Side-chain choices in a nanobody against a bacterial HTH cro/C1-type domain

The surface our binder covers is mostly helical, with exposed hydrophobic and aromatic side chains and a run of acidic ones alongside. It belongs to a bacterial HTH cro/C1-type domain-containing protein, and the binder is a nanobody that meets it with all three CDR loops and some framework. Nobody has measured binding here: every structure and every effect we discuss is a computed prediction.

Here is the target, which may be one domain of the full protein: MKYKTLSQVHTEAMNDHEYSAAFEAEEASELLRETLATWRKDAGLTSAQVAERMGIKAPTISRMEKNASRMSIQTLVRYARACGVNFKIQQV

And here is the starting nanobody: QLQLVESGGGLVQAGGSMRLSCAASGSIVPYIMGWHRQAPGKQRELVAAIRRTFTYYDDSVKGRFTISRDNTKNTVYLQMNSLKVEDTAVYYCARENPLIVGATNWGQGTQVTVSS

Backbone model:
């Protein structure tokens, strides 16, 4: 296709060292945090409801959402499933 | 859920200028934001994108269009100068999470008509 997508623009921008360094340092973490919040809100759930589904305490969910980049893969899968989300990791 | 509301479209004479606005109901800060357009019978095409200080422009609009943002208002702008009849299209705002395949939110669009 002749026209670029937003995803293609981002992928090409990642070839720039300054852009990619900023993205890796902080910006990917911000996007992951937003992703988790979006999954929960799209499911119509509060943090407490997600915590209940995961069998953990609500303050723990709030902390996990704020520190999303430190979450284990196992915990991320459980959080996603509590929100009704199935995801996969795709190499680009 | 997230709403993107475009405004500022209308009728303008060739050579004129117009500024489009896209108000988001949530944060735009970590996302890549784009302006797309679709003319009758054509595919929707990306004309400009912005993420933080990074900008992209399609060759057809480079030097004439400027994308900008106001993070405190969660608003993205498209300043369109030296408008041509071929710029006539419905213009759509988009917000994309680049970590998630297919995670693009679209606005409803605003008509821009450039008359000769």
């Amino acid at each position: 296709m002749k026209y670029k997508t937003l995803s293609q623009v981002h992928t090409e921008a990642m070839n720039d060292h300054e852009y990619s360094a900023a993205f890796e340092a902080e910006e990917a973490s911000e996007l992951l945090r937003e992703t988790l919040a979006t999954w929960r809100k799209d499911a119509g759930l509060t943090s407490a409801q997600v915590a209940e589904r995961m069998g953990i305490k609500a303050p723990t969910i709030s902390r996990m959402e704020k520190n999303a980049s430190r979450m284990s893969i196992q915990t991320l899968v459980r959080y996603a499933r509590a929100c009704g989300v199935n995801f996969k990791i795709q190499q680009v | 859920q997230l709403q993107l509301v475009e405004s500022g479209g209308g009728l303008v004479q060739a050579g004129g200028s117009m500024r489009l606005s896209c108000a988001a109901s949530g944060s735009i800060v970590p996302y890549i934001m784009g302006w797309h357009r679709q003319a009758p019978g054509k595919q929707r095409e990306l004309v400009a994108a912005i993420r933080r200080t990074f900008t992209y422009y399609d060759d057809s609009v480079k030097g004439r269009f400027t994308i900008s943002r106001d993070n405190t208002k969660n608003t993205v702008y498209l300043q369109m100068n030296s408008l041509k009849v071929e710029d006539t299209a419905v213009y759509y705002c988009a917000r994309e999470n680049p970590l998630i395949v297919g995670a693009t939110n679209w606005g409803q669009g605003t008509q821009v008509t450039v008359s000769s």

Residues are numbered sequentially along each chain, with no antibody numbering scheme. Each mutant is built on the best design so far, which we call the reference, and is compared with it. We begin with the starting nanobody in that role.

1. Our first mutant carries R51K in CDR2 and L99F in CDR3. In the reference, R51 lies against target F23 and forms a salt bridge with E27, while L99 touches target F23, A28 and L31. The result is a large predicted loss, so neither edit stays. The nanobody can no longer be placed reliably, which leaves no new contacts to inspect. Phenylalanine may be too bulky for the leucine's site, but we cannot separate the two edits.

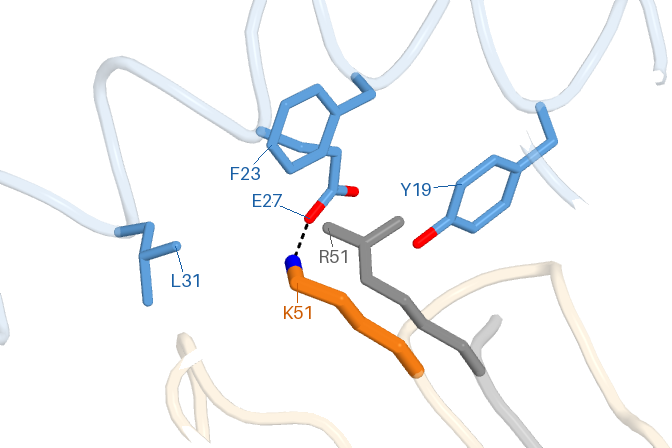
R51K beside target Y19, F23, E27 and L31, with the old side chain gray, the new one orange and target residues blue. Each close-up shows one of several predicted models, with close polar atoms joined by dashes; the text follows the consensus of the predictions, so the two can differ.

2. Next comes Y56H in CDR2, where the tyrosine rests on target K4 and V9. The edit is predicted to be tolerated, with no real change, and the reference stands. Histidine touches the same residues, although elsewhere binder L46, F54 and L99 lose target L6, V9 and A28, respectively. In this setting, a smaller, more polar ring seems able to do the tyrosine's job.

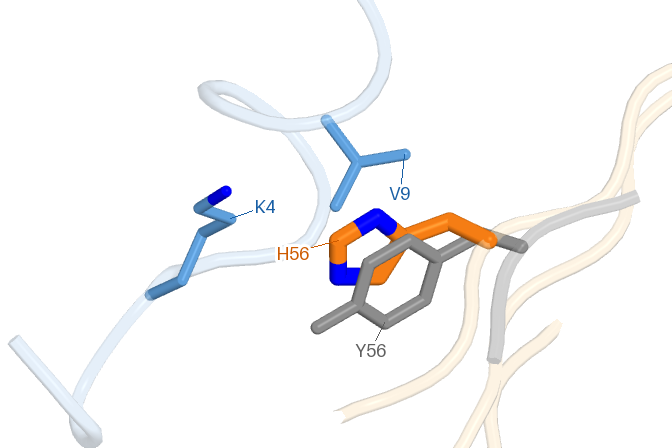
Y56H with target K4 and V9.

3. In CDR1, I32V trims a side chain that meets target L6 and V9. Computed binding stays about level, and we keep isoleucine. The valine holds on to L6 but lets go of V9, which binder A49 now contacts. That exchange may explain why the missing carbon matters so little.

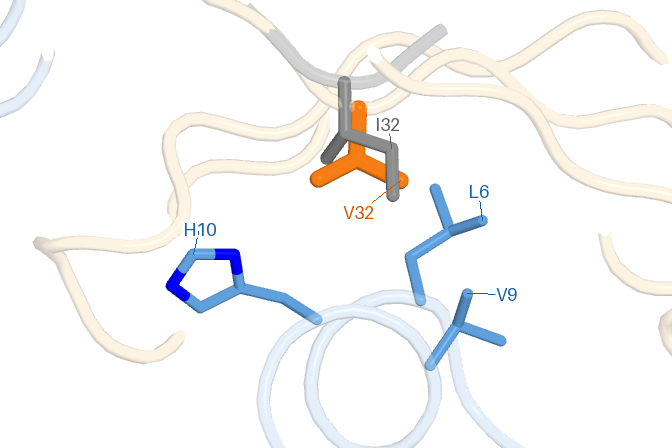
I32V with target L6, V9 and H10.

4. A49V enlarges a CDR2 residue that only grazes those same target residues, L6 and V9. This mutant scores about even with the reference and is not carried forward. Valine makes fuller contact with both, and binder P98 picks up target F23, but binder I32, L46 and L99 lose target V9, L6 and A28, respectively. The extra bulk appears to redistribute the packing without improving it.

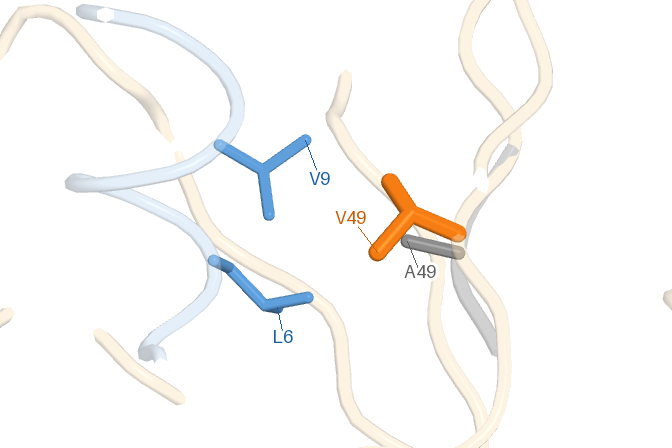
A49V with target L6 and V9.

5. Now consider N97I in CDR3. The asparagine sits against target L31 and hydrogen-bonds to T35. Computed binding goes down sharply, and the asparagine stays. No dependable bound arrangement emerges for the mutant. Isoleucine is branched and its side chain cannot hydrogen-bond, so losing the link to T35 is a plausible cause, as is a change in the loop's shape.

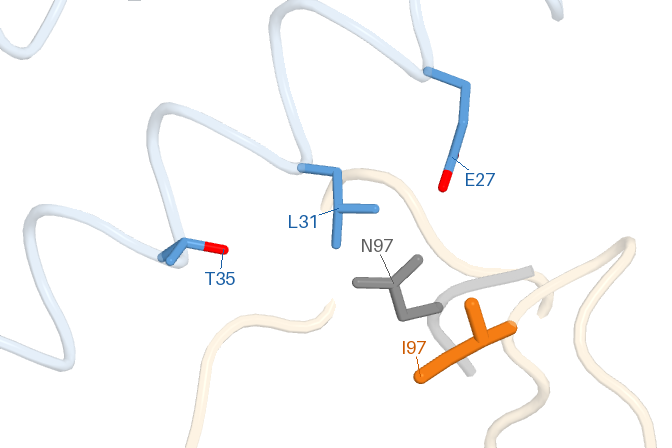
N97I with target E27, L31 and T35.

6. P30A replaces a CDR1 proline that touches target E30 and L31. The prediction is essentially unchanged, and so we keep the reference. Alanine reaches the same target residues, which suggests that the proline ring, and the restraint it puts on the backbone, is dispensable here.

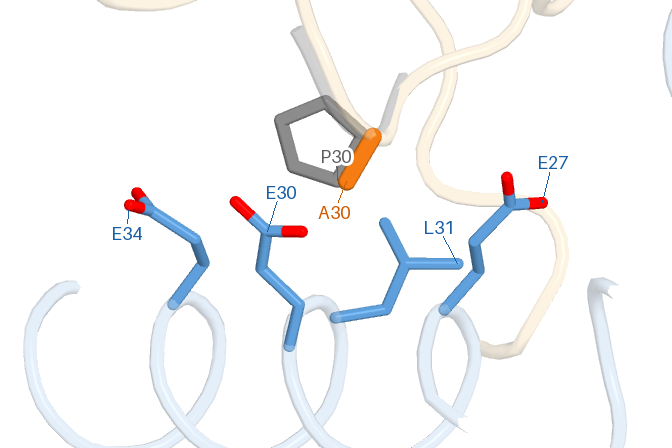
P30A with target E27, E30, L31 and E34.

7. This mutant combines V29K and P30W in CDR1. V29 has no consistent contact with the target, while P30 lies on target E30 and L31. Together the edits are predicted to strengthen binding, and the mutant becomes the reference. K29 also finds no lasting partner, whereas W30 keeps the proline's contacts and extends to target E27. Next door, binder Y31 loses its packing against target E34. The broad indole ring probably helps by covering more of the helix, but neither edit is tested alone, so the credit belongs to the pair.

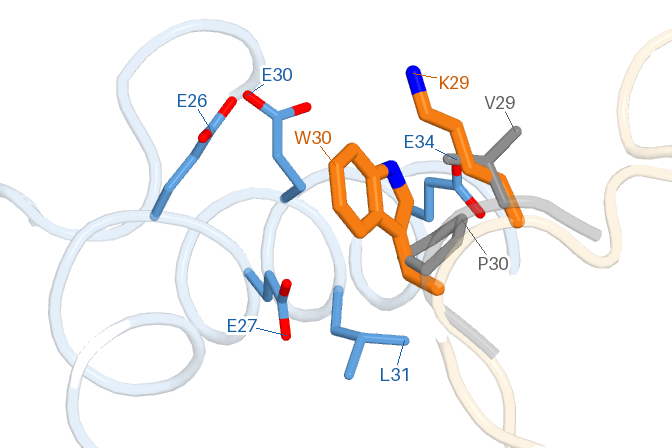
P30W and V29K with target E26, E27, E30, L31 and E34.

8. Back in CDR2, we have R51V. In the current reference, the arginine hydrogen-bonds to target Y19, lies along F23 and E27, and forms a salt bridge with E27. The edit is predicted to be advantageous, and we carry it forward. Valine touches only target Y19. Around it, binder W30 gains target E26, Y31 regains target E34 and I32 gains target H10, while binder F54 and V101 lose target Y19 and Q90. Perhaps a compact hydrophobic residue lets CDR1 settle closer. A salt bridge does not always repay the cost of confining a long, charged side chain and stripping away its water.

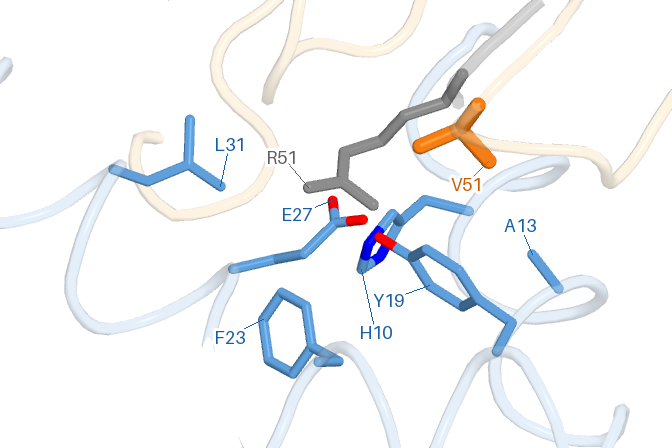
R51V with target H10, A13, Y19, F23, E27 and L31.

9. Here R52M in CDR2 comes with E96Y in CDR3. R52 contacts target Y19 and A22 and pairs with the charge of E27; E96 touches target L6 and hydrogen-bonds to both the backbone and side chain of S7. The mutant scores below the reference and is set aside. Methionine lies against target E18, Y19 and A22, and tyrosine against L6 and S7, but the salt bridge and hydrogen bonds are gone. Binder W30 also loses target E27, E30 and L31, while binder P98 and L99 find new contacts. The lost polar links may be responsible, though we cannot divide the blame between the edits.

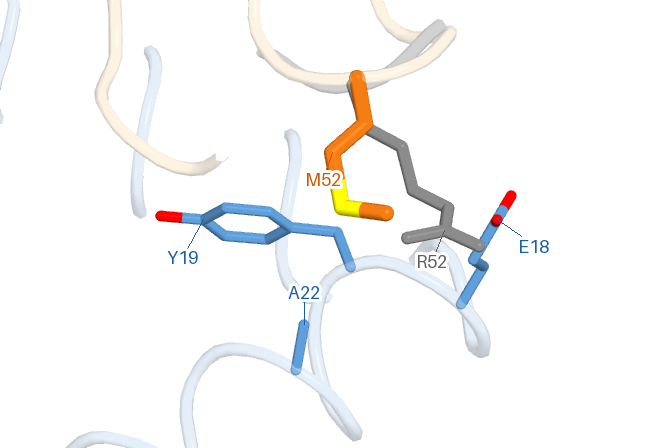
R52M with target E18, Y19 and A22, the old binder superimposed on the new pose.

10. Y31F removes the hydroxyl from a CDR1 tyrosine that rests on target L31 and E34 and hydrogen-bonds to E34. This is predicted to weaken binding, so tyrosine remains. Phenylalanine preserves the ring's contacts and lacks only the hydrogen bond. With so clean a comparison, we can reasonably infer that the bond to the glutamate contributes.

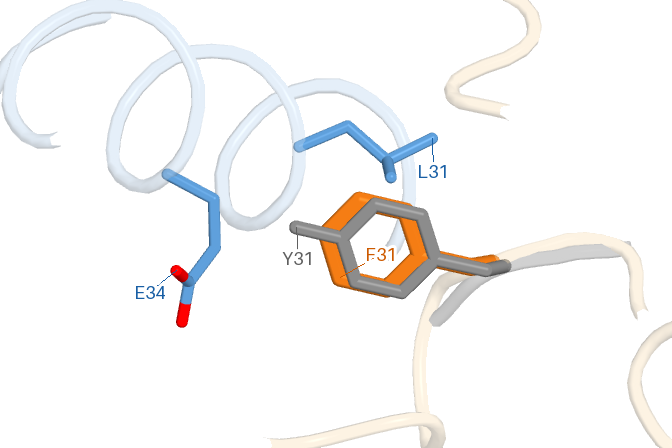
Y31F with target L31 and E34.

11. With F54S, we turn to a CDR2 ring that spans target V9, E12, A13 and D16. The mutant scores far below the reference, and we retain phenylalanine. Serine only brushes target A13 and Y19, and binder I32 loses target V9. New contacts from binder L46 to target T5 and from binder V101 to target Q90 evidently do not compensate. A small polar residue probably leaves this stretch of the target poorly covered.

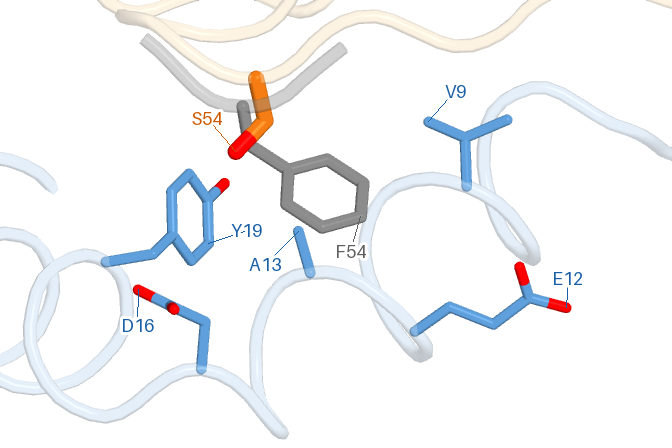
F54S with target V9, E12, A13, D16 and Y19.

12. This mutant pairs V51R, a return to the starting residue, with N97L. In the reference, V51 touches target Y19 and N97 hydrogen-bonds to target T35. We get a large predicted loss and keep neither edit. The complex is too uncertain for us to read its contacts. Both edits could contribute, since one undoes a favorable change and the other, like N97I, takes away the amide that bonds to T35.

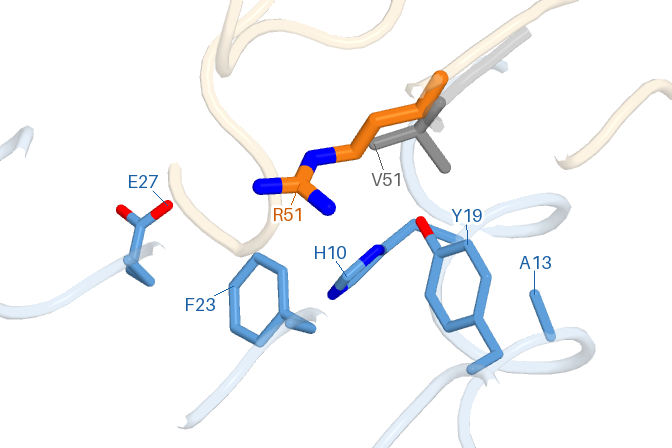
V51R with target H10, A13, Y19, F23 and E27.

13. Y56H comes up again, now in a reference whose tyrosine contacts only target V9. Computed binding goes up, and this mutant becomes the reference. Histidine touches both target K4 and V9, while binder F54 loses V9. In mutant 2 the tyrosine already reaches K4, so histidine adds no partner; here it restores a missing one. That may be why the same edit is neutral in one background and helpful in another.

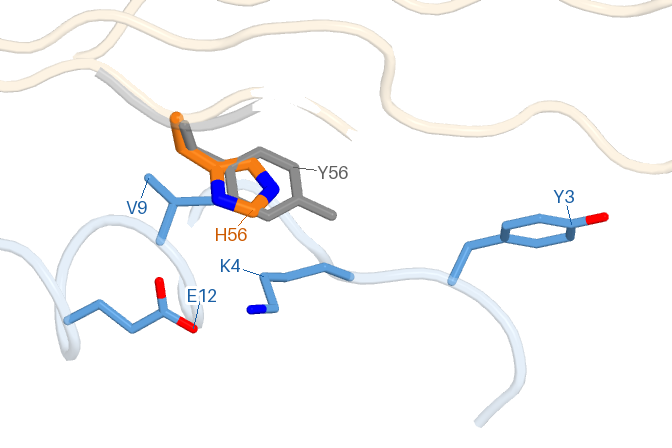
Y56H with target Y3, K4, V9 and E12.

14. T53N alters a CDR2 threonine that makes only glancing contact with target E18. The edit is predicted to be damaging and is dropped. Asparagine has no persistent target contact, while binder F54 and V101 regain target V9 and Q90. These contacts do not really explain the loss.

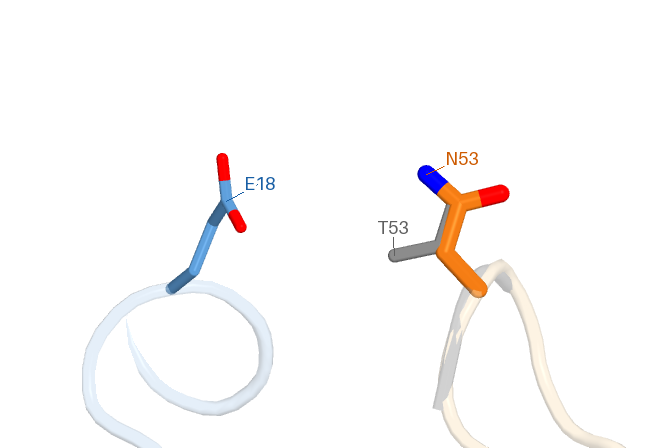
T53N with target E18.

15. N97G removes the side chain that hydrogen-bonds to target T35. Computed binding falls steeply, leaving the reference in place, and the mutant has no trustworthy position on the target. Glycine adds no bulk, so crowding alone is unlikely to account for the results at this position. Isoleucine, leucine and glycine all lack the asparagine's amide, which may both engage T35 and help to shape CDR3.

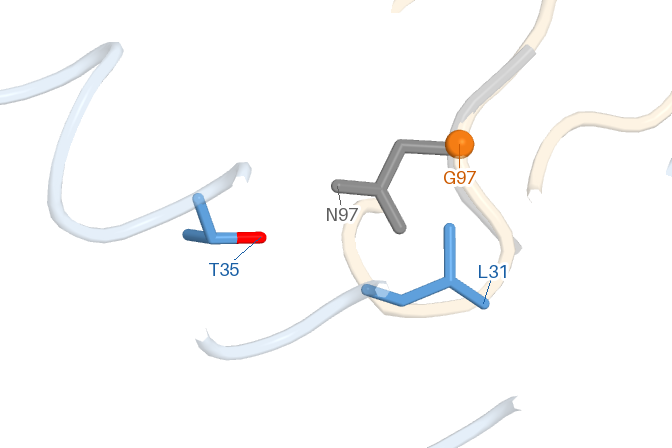
N97G with target L31 and T35, the mutant superimposed on the earlier design's pose.

16. Next is R52F. The arginine now lies against target Y19 and A22 and forms salt bridges with E26 and E27. The edit is predicted to weaken binding greatly, and arginine stays. Phenylalanine contacts target E18, Y19 and A22, and binder F54 regains target V9, but the salt bridges disappear. Since the packing survives, the missing positive charge is the likely cause.

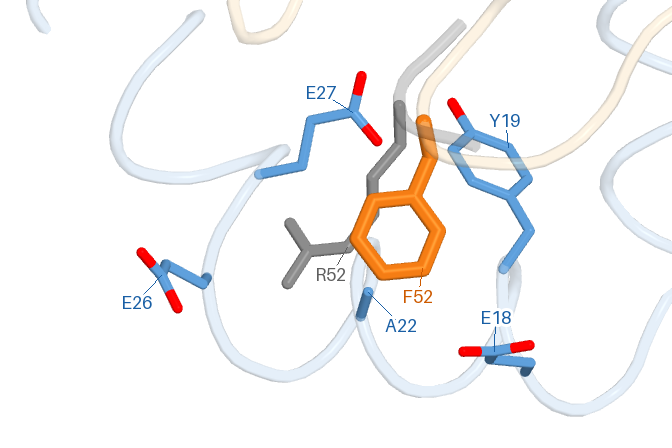
R52F with target E18, Y19, A22, E26 and E27.

17. L99W changes the CDR3 leucine that sits among target F23, L31 and L32. The predicted loss is large, so we stay with leucine. The prediction settles on no clear binding geometry. Tryptophan may simply be too big for this hydrophobic site, a reading that also fits L99F in mutant 1, although that edit has a companion.

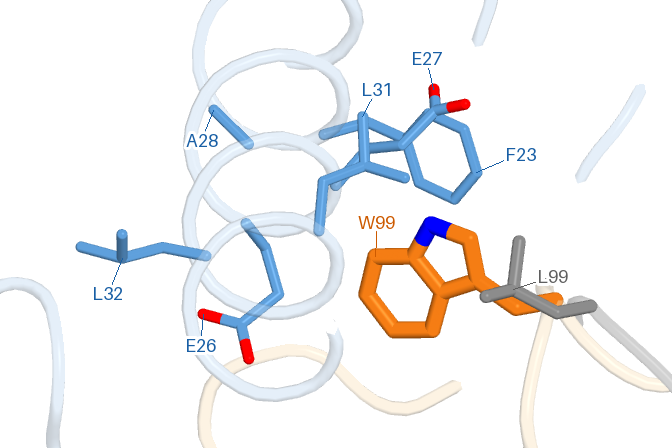
L99W with target F23, E26, E27, A28, L31 and L32.

18. R52S puts a small polar residue in place of the arginine that touches target Y19 and A22 and pairs with E26 and E27. This mutant scores far below the reference and is not kept. Serine retains only Y19; elsewhere, binder L99 loses target F23 and binder F54 gains target V9. Serine, phenylalanine and the methionine of mutant 9 differ widely in shape, yet all are uncharged, which again points to the salt bridges.

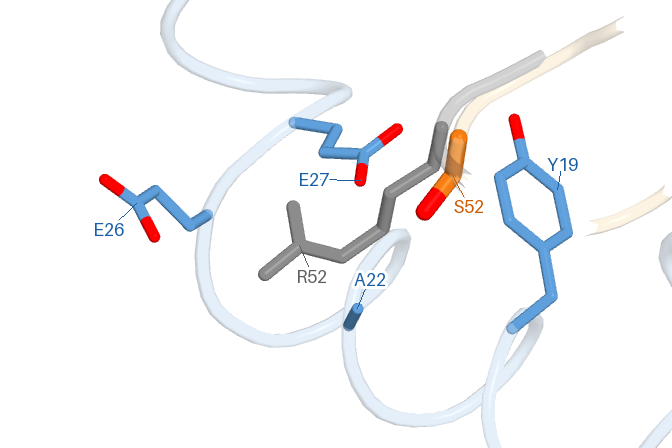
R52S with target Y19, A22, E26 and E27.

The best design overall is mutant 13, which carries V29K, P30W, R51V and Y56H. It scores far above the starting nanobody, and its interface is predicted with confidence.

Here is its sequence: QLQLVESGGGLVQAGGSMRLSCAASGSIKWYIMGWHRQAPGKQRELVAAIVRTFTHYDDSVKGRFTISRDNTKNTVYLQMNSLKVEDTAVYYCARENPLIVGATNWGQGTQVTVSS

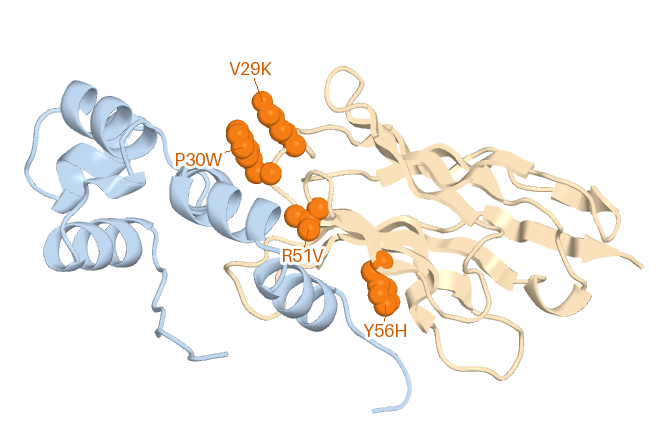
The whole final complex, with the target pale blue, the binder pale orange and side chains that differ from the start as orange spheres.

So what does this target want from a binder? First, the predictions favor well-placed polar partners: arginine at binder position 52 for target E26 and E27, asparagine at 97 for target T35, and tyrosine at 31 for target E34. Binder E96, which hydrogen-bonds to target S7, may belong with them, though it is never changed alone.

They also favor side chains sized to their sites. That means phenylalanine at binder position 54 over target E12, A13 and D16, leucine at 99 among target F23, L31 and L32, and a compact valine at 51 against target Y19. Tryptophan at 30, introduced together with lysine at 29, covers the acidic stretch beside target L31, and in that setting, with valine at 51, histidine at 56 suits target K4 and V9. Binder positions 32 and 49 each accept valine with little predicted effect.

What the predictions tell us to avoid is removing the charge at 52, the amide at 97 or the hydroxyl at 31, shrinking 54 to serine, putting a large ring at 99, or exchanging threonine for asparagine at 53. And although this surface is acidic, positive charge has to be in the right place: arginine is favored at 52, while just next door at 51, valine scores above it.